Side-chain swaps in a nanobody against a CPCC domain protein

The target is Cysteine-rich CPCC domain-containing protein.

Target sequence: MKYTCIICGYKTLDGRYDWDICPICFWEDDVLYDGQDSDSPANGGLNISQAQANFMIFGACCLKDRGSVRAPTSQDEKDPDWQPLAEALRLLEEET

Starting nanobody, numbered sequentially: EVQLVESGGGLVQAGGSLRLSCVASGIDVRTNSIAWYRQPPGNERDWVATIVLGVKAYADSVKGRFTVSRDNAKNTLYLQMNSLEPEDTATYYCWDNNNAIWGQGTLVTVSS

Predicted complex (target, then binder):
């Protein structure tokens, strides 16, 4: 059974909150997620919302990890109940 | 039903230009995160460019040569590819991140 990665929404993890690394977006899963934003020490203090926005932009949770990720395929299952945080969408509207 | 249909691929000489189109159905290109990926022969799909809301982003290998854009009235995305190199040879796909849907792809071949 695979668990949903909170950053990309794909069911890629063998467990939750055990520092497993998502192969699609390269998120290290060190956050006890309850649907609210928080920062991740294992990912350099990156917020869940910023990581979600990053994935939506360049396909990785963090720019430095672009070379380590893989694109999702038709064999990857996206969780139909997963959605990004509202803050992630707000960050995409704030172009600098 | 969500569909993405790519077109505009073909054979082009190195240094040439092509414009790819991705026509979307069942979604709104103004709000979805839609990206271009490419799959070189015998390789995995690589990210090329994304447009989402007000953000445009590009892979380092295509910066300055490729431009992503959209036409909201036609619900269509474009990839303008200039200064093409043989290494740009690939099948190009558009991908809707919001629905996890791929298009069928359009083949681009760049000859020397």
């Amino acid at each position: 059974m695979k668990y949903t990665c909170i950053i990309c929404g794909y069911k890629t993890l063998d467990g939750r909150y055990d520092w497993d690394i998502c192969p699609i977006c390269f998120w290290e899963d060190d956050v006890l997620y309850d649907g609210q934003d928080s920062d991740s020490p294992a990912n350099g203090g990156l917020n869940i919302s910023q990581a979600q926005a990053n994935f939506m932009i360049f396909g990785a949770c963090c720019l430095k990890d672009r070379g380590s990720v893989r694109a999702p395929t038709s064999q990857d299952e996206k969780d139909p109940d997963w959605q990004p945080l509202a803050e992630a969408l707000r960050l995409l509207e704030e172009e600098t | 039903e969500v569909q993405l249909v790519e077109s505009g691929g073909g054979l082009v000489q190195a240094g040439g230009s092509l414009r790819l189109s991705c026509v979307a159905s069942g979604i709104d290109v103004r709000t979805n995160s839609i990206a271009w990926y490419r799959q070189p022969p015998g390789n995995e799909r690589d990210w090329v460019a994304t447009i989402v809301l007000g953000v445009k982003a590009y892979a380092d290998s295509v910066k300055g040569r490729f431009t992503v854009s959209r036409d909201n009235a036609k619900n269509t995305l474009y990839l303008q590819m200039n200064s093409l190199e043989p290494e740009d040879t690939a099948t190009y796909y558009c991908w809707d991140n919001n629905n996890a849907i791929w298009g069928q792809g359009t083949l681009v071949t760049v000859s020397s």

All structures here are computed, and every statement about binding is a prediction drawn from a modeled interface rather than a measurement.

The first variant, S33D/T50R, alters the binder's CDR1 and CDR2 loops and ranks worse than the start. Two small hydroxyl side chains become charged, but neither design settles into a reliable position on the target, so contacts cannot explain the difference. The start remains the best design so far.

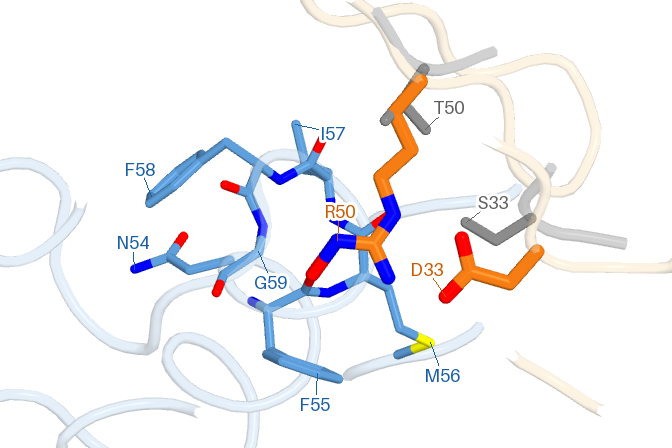
S33D/T50R beside target residues Asn54 to Gly59, with old side chains in gray, new ones in orange and the target in blue. Throughout, dashed lines are the polar contacts of just the one model drawn; the text counts only contacts that most of the models share.

L53I, in CDR2, is predicted to boost binding and is carried forward. The binder now has a credible placement, with its Ile53 against the target's Leu92 and Glu93. Isoleucine is the same size as leucine but branches closer to the backbone, so the benefit probably comes from shape.

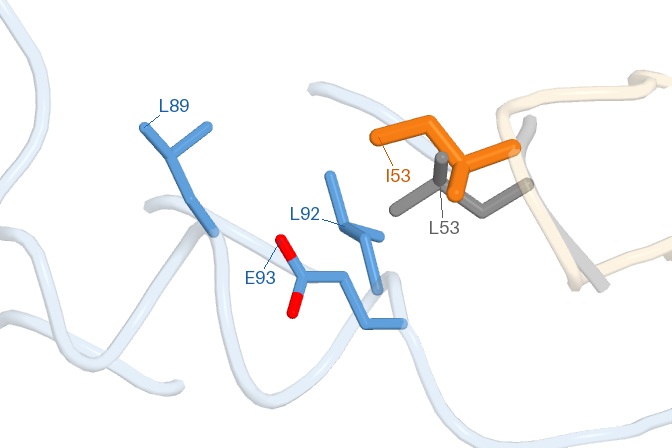
L53I near target residues Leu89, Leu92 and Glu93.

G54K/A57G, also in CDR2, ranks better, and both swaps are kept. The binder's Lys54 retains glycine's backbone hydrogen bond to target Leu92 and adds contact with target Glu93 and Glu95, acidic neighbors that suit a positive charge. Binder position 57 only grazes target Ile57 before and after. Lysine is the likelier contributor, though the pair does not isolate it.

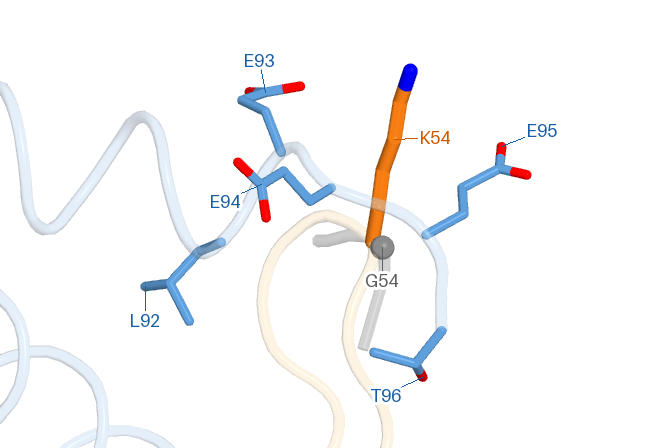
G54K alongside target residues Leu92 to Thr96.

T50N/G57T ranks far worse than the best design so far. The binder's Thr50 had rested against target Ile57 and hydrogen-bonded to its backbone, whereas the variant cannot be placed reliably. Asparagine may fail to reproduce threonine's mix of polar and nonpolar contact, or the added bulk at binder position 57 may interfere.

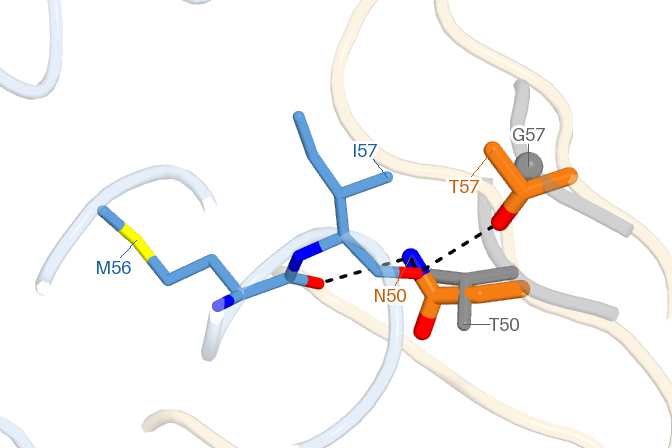
T50N/G57T with the target's Met56 and Ile57.

I53L/K54G is predicted to diminish binding sharply. Restoring these starting residues removes the side chains that met target Leu92, Glu93 and Glu95, and the complex becomes uncertain again. Only A57G separates this variant from the start, so that swap alone is not enough to seat the binder.

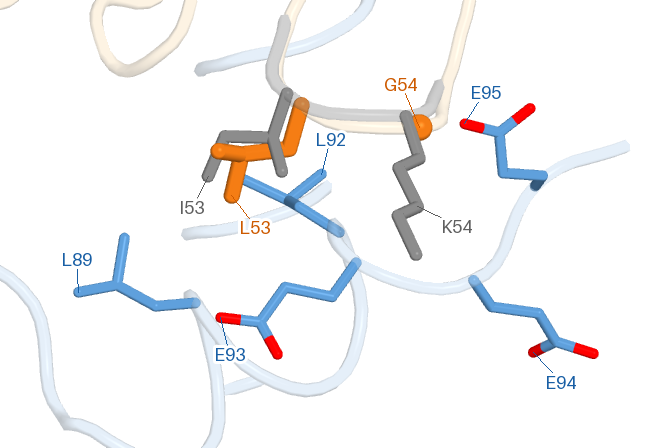
I53L/K54G facing target Leu89 and Leu92 to Glu95.

With I53D alone, the design ranks far worse. The binder's Ile53 had lain against target Leu92 and Glu93, and no dependable arrangement survives its replacement. Aspartate is plausibly a poor partner for both, offering little nonpolar surface to the leucine and a like charge to the glutamate.

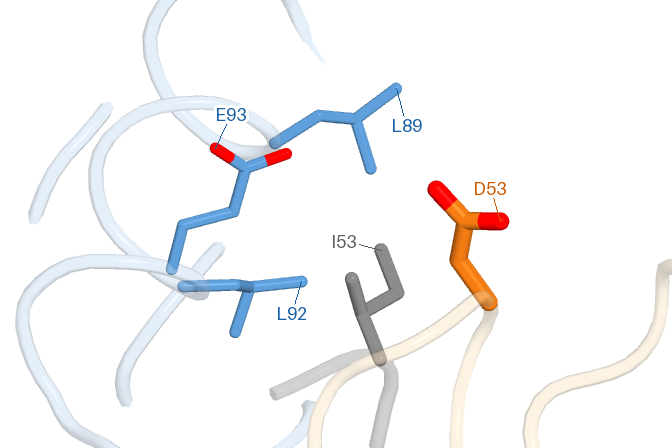
I53D next to the target's Leu89, Leu92 and Glu93.

V52F/I53Y also ranks far worse. The binder's Val52 had spanned target Ile57 and Leu92, with binder Ile53 beside it. With aromatic rings at both positions, the model finds no convincing fit, which suggests that size matters here as well as hydrophobicity.

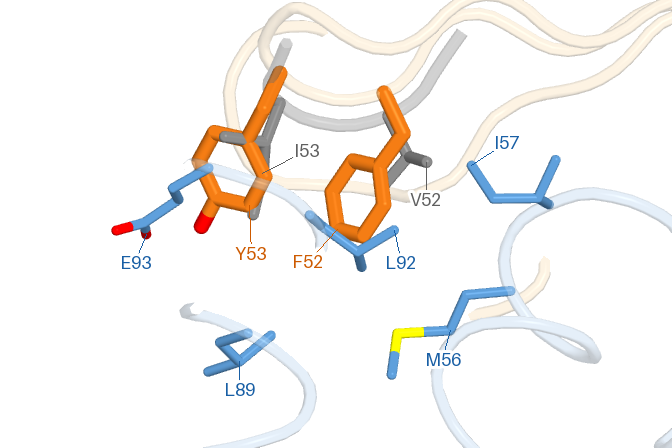
V52F/I53Y among target residues Met56, Ile57, Leu89, Leu92 and Glu93.

S33G/T50D is predicted to diminish binding greatly. The binder's Ser33 and Thr50 had hydrogen-bonded to the backbone of target Met56 and Ile57, respectively, and the variant has no trustworthy placement. Both swaps remove a hydroxyl, and neither glycine nor a charged aspartate can replace it as a side-chain donor.

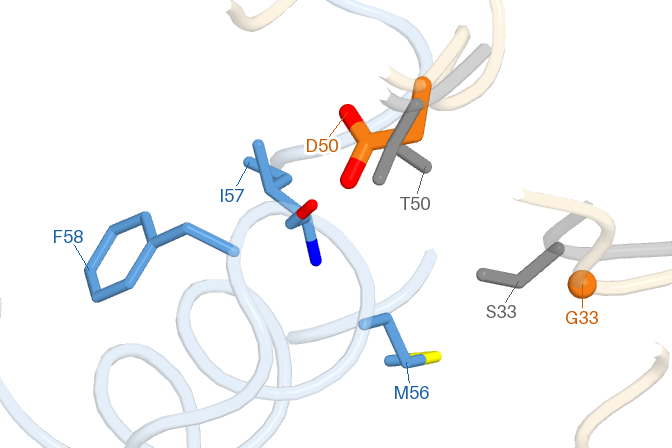
S33G/T50D laid onto the earlier design's pose, with target Met56, Ile57 and Phe58.

W95V/N97R, in CDR3, ranks far better and becomes the best design so far. The binder's Trp95 had touched target Pro72, while Val95 makes no lasting contact. Binder Asn97 had touched target Phe55 and bonded through its own backbone to target Lys78. Arg97 instead lies along target Phe55 and Gly59, hydrogen-bonds to the backbone of target Phe55, Met56 and Ile57, and bonds through its own backbone to target Tyr10.

Arginine's long reach and donor-rich tip probably suit the carbonyls exposed at the end of this target helix, though the smaller Val95 may also help. Elsewhere, binder Asp60 gains a salt bridge to target Arg66 as binder Trp47 loses touch with it, and the backbones of binder Asn98 and Ala100 bond to target Lys78 and Tyr10, respectively.

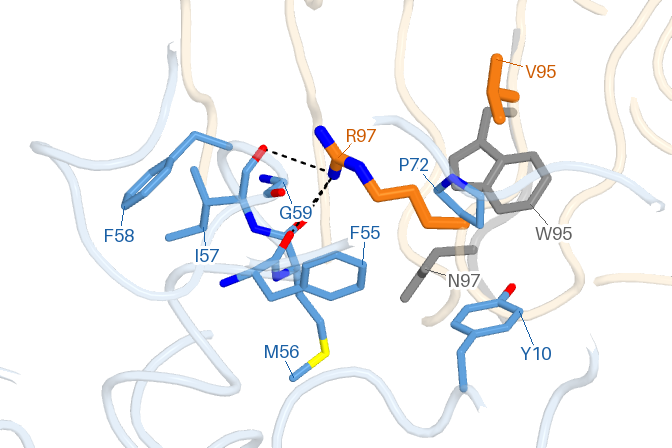
W95V/N97R with target Tyr10, Phe55 to Gly59, and Pro72.

R97N/N98T ranks far worse. The binder's backbone bonds from these positions to target Tyr10 and Lys78 persist, but arginine's contacts with the target helix vanish, as do the bonds from binder Asp60 and Ala100. Since Val95 is still present, this points to Arg97 as important to the previous gain, although N98T clouds the comparison.

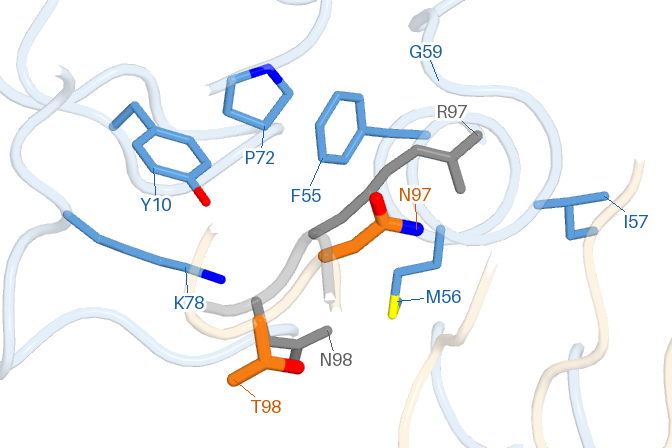
R97N/N98T near target residues including Tyr10, Phe55, Met56 and Lys78.

K56S, in CDR2, leaves predicted binding about the same and is not adopted. Neither lysine nor serine steadily engages the target from here. A residue can lie in a binding loop and still contribute little to the interface.

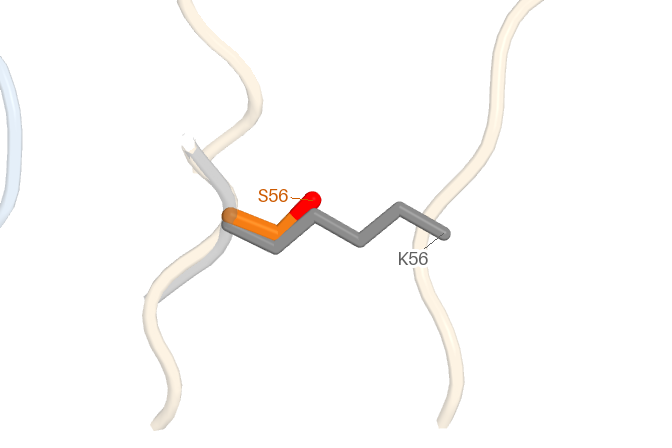
K56S, with no target residue close enough to be drawn.

K54R/A100V is predicted to diminish binding substantially. The binder's Lys54, which by now forms a salt bridge with target Glu93, gives way to an arginine that pairs with Glu95 instead. In CDR3, Val100 keeps alanine's contact with target Tyr10, Pro72 and Thr73 but loses the backbone hydrogen bond to Tyr10. Either change could be responsible, and a new contact between binder Ile53 and target Leu89 does not compensate.

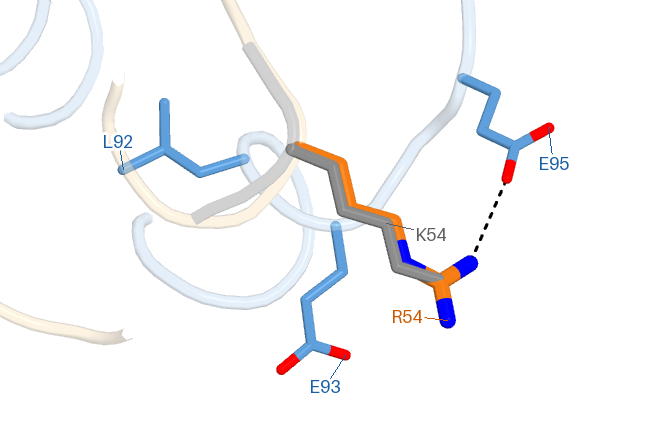
K54R beside target Leu92, Glu93 and Glu95.

The single swap R97E ranks far worse. The binder's Arg97 had bonded to the target backbone from Phe55 to Ile57, and with glutamate the complex is no longer well defined. A negative side chain cannot donate hydrogen bonds to carbonyls, which supports the idea that this site favors a positive donor.

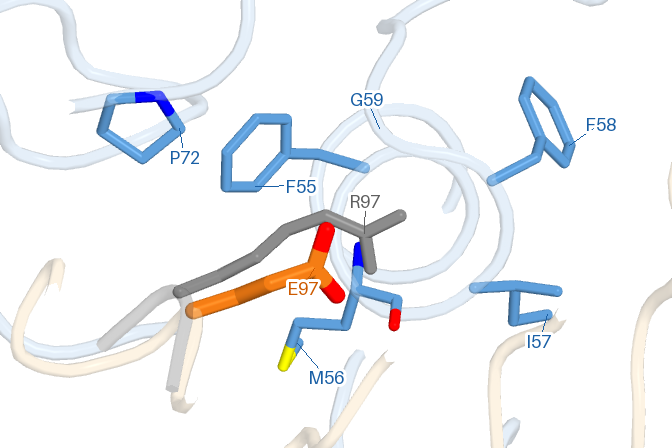
R97E laid onto the earlier design's pose, with target Phe55 to Gly59 and Pro72.

For S33G/A100L, the ranking is again far worse. The binder's Gly33 gives up serine's hydrogen bond and contact with target Met56. Binder Leu100 still meets target Tyr10 and Pro72, but loses Thr73 and the bond to Tyr10. Binder Arg97 also slips off target Phe55 and Gly59, so the disturbance appears to spread beyond the swapped sites.

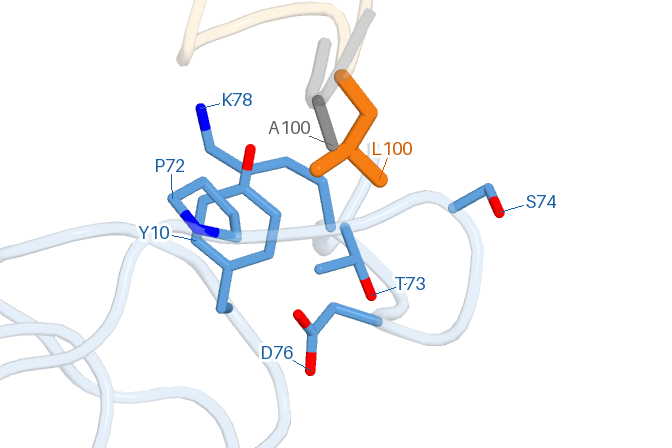
A100L among target residues including Tyr10, Pro72, Thr73 and Lys78.

V52H/I53T is predicted to diminish binding markedly. The binder's His52 trades target Ile57 for Met56 while staying on Leu92, and binder Thr53 touches the same residues as isoleucine did. Next door, Lys54 loses its salt bridge to target Glu93. These more polar side chains probably cover the hydrophobic patch less well, even while touching it.

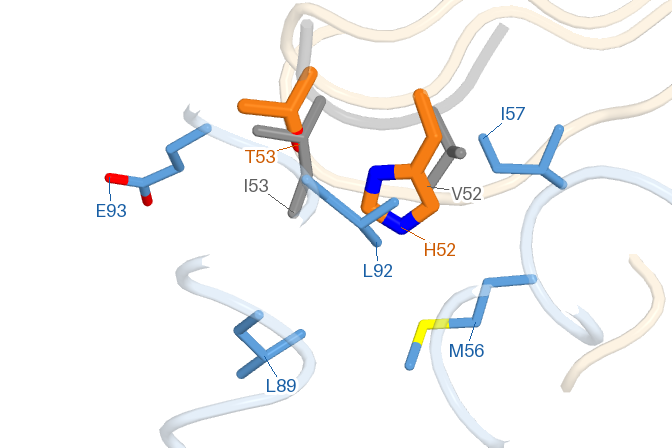
V52H/I53T with target Met56, Ile57, Leu89, Leu92 and Glu93.

V52T ranks far worse on its own. The binder's Thr52 gains a hydrogen bond to the backbone of target Leu92, as does binder Val55, but it loses valine's contact with target Ile57. The salt bridges from binder Lys54 and Asp60 also disappear. Threonine nearly matches valine in shape, so polarity is the likely problem: new hydrogen bonds need not repay the contacts they displace.

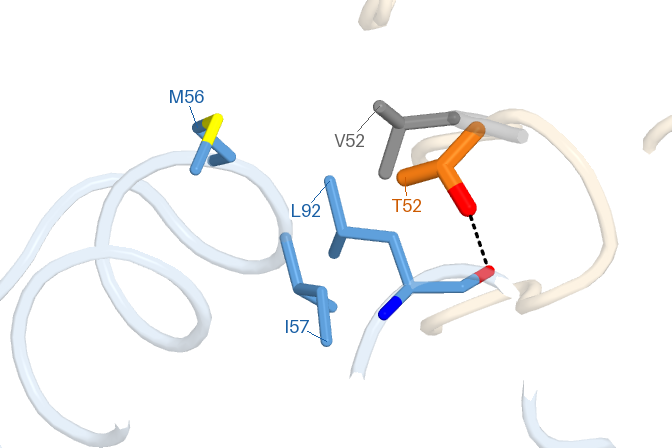
V52T near the target's Met56, Ile57 and Leu92.

I34M/A59P is predicted to boost binding, and both swaps are kept. Binder position 34, in CDR1, has no lasting target contact either way, while Pro59, in CDR2, brushes target Arg66 where alanine made no steady contact. Binder Trp47 and Val52 gain contact with target Arg66 and Met56, respectively, but the binder loses the Asp60 salt bridge and Arg97's bonds to target Phe55 and Ile57. These mixed changes do not clearly explain the gain, which might reflect loop shape.

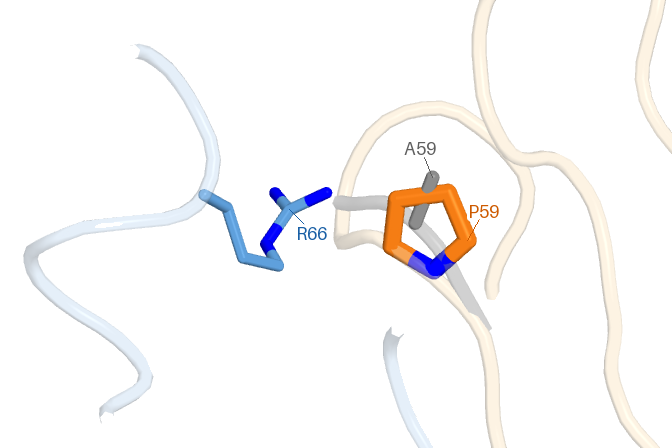
A59P beside target Arg66.

S33T/K54R ranks far worse than this new best design so far. The binder's Thr33 only skims target Met56 and lacks serine's hydrogen bond, while binder Arg54 again moves the salt bridge from target Glu93 to Glu95. Both swaps look conservative, yet each alters a polar contact, and their effects cannot be separated.

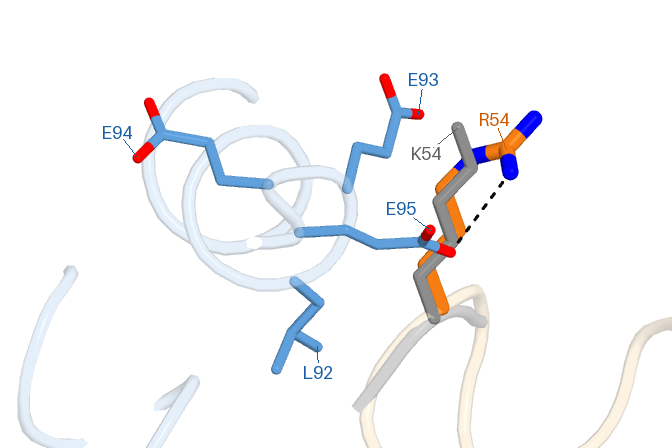
K54R alongside target residues Leu92 to Glu95.

K54V/R97L is predicted to diminish binding severely. The binder loses both the lysine that paired with target Glu93 and the arginine that bonded to the backbone of target Met56, and it can no longer be positioned with confidence. Nonpolar side chains can supply neither interaction, which is the likely reason.

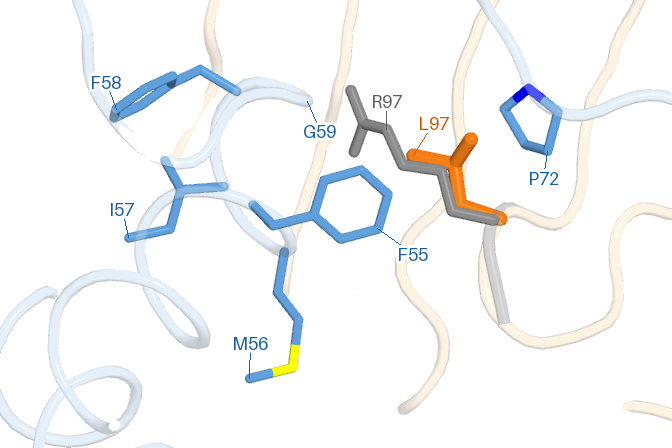
R97L with target Phe55 to Gly59 and Pro72.

The best design overall carries I34M/L53I/G54K/A57G/A59P/W95V/N97R. It ranks far better than the start and has a confidently modeled interface.

Final sequence: EVQLVESGGGLVQAGGSLRLSCVASGIDVRTNSMAWYRQPPGNERDWVATIVIKVKGYPDSVKGRFTVSRDNAKNTLYLQMNSLEPEDTATYYCVDRNNAIWGQGTLVTVSS

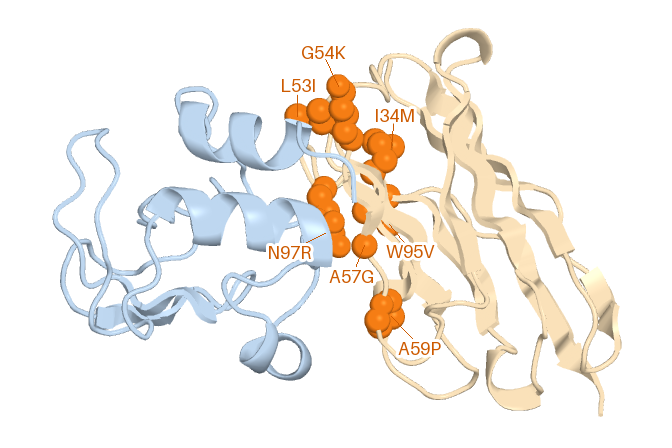
The whole final complex, with the target in pale blue, the binder in pale orange and side chains that differ from the start as orange spheres.

Against this target, the predictions favor hydrogen-bond donors facing the helix around its Met56 and Ile57. The binder supplies a long, positive Arg97 and the small hydroxyl side chains of Ser33 and Thr50. They also favor compact hydrophobic residues around target Leu92, namely binder Val52, Ile53 and Val55, with Lys54 reaching the target's Glu93 and Glu95.

In CDR3, the favored arrangement has a small Ala100 against target Tyr10, Pro72 and Thr73, and the backbone of Asn98 bonded to target Tyr10 and Lys78. Framework aromatics, never swapped here, complete the modeled interface: Tyr37 and Trp102 meet target Ala71, and Trp47 meets target Phe58 and Arg66.

The predictions most directly disfavor acidic residues at binder positions 53 and 97 and a polar residue at 52. Paired swaps also argue, less specifically, against aromatics at 52 and 53, arginine at 54, larger side chains at 100, and replacing Ser33 or Thr50.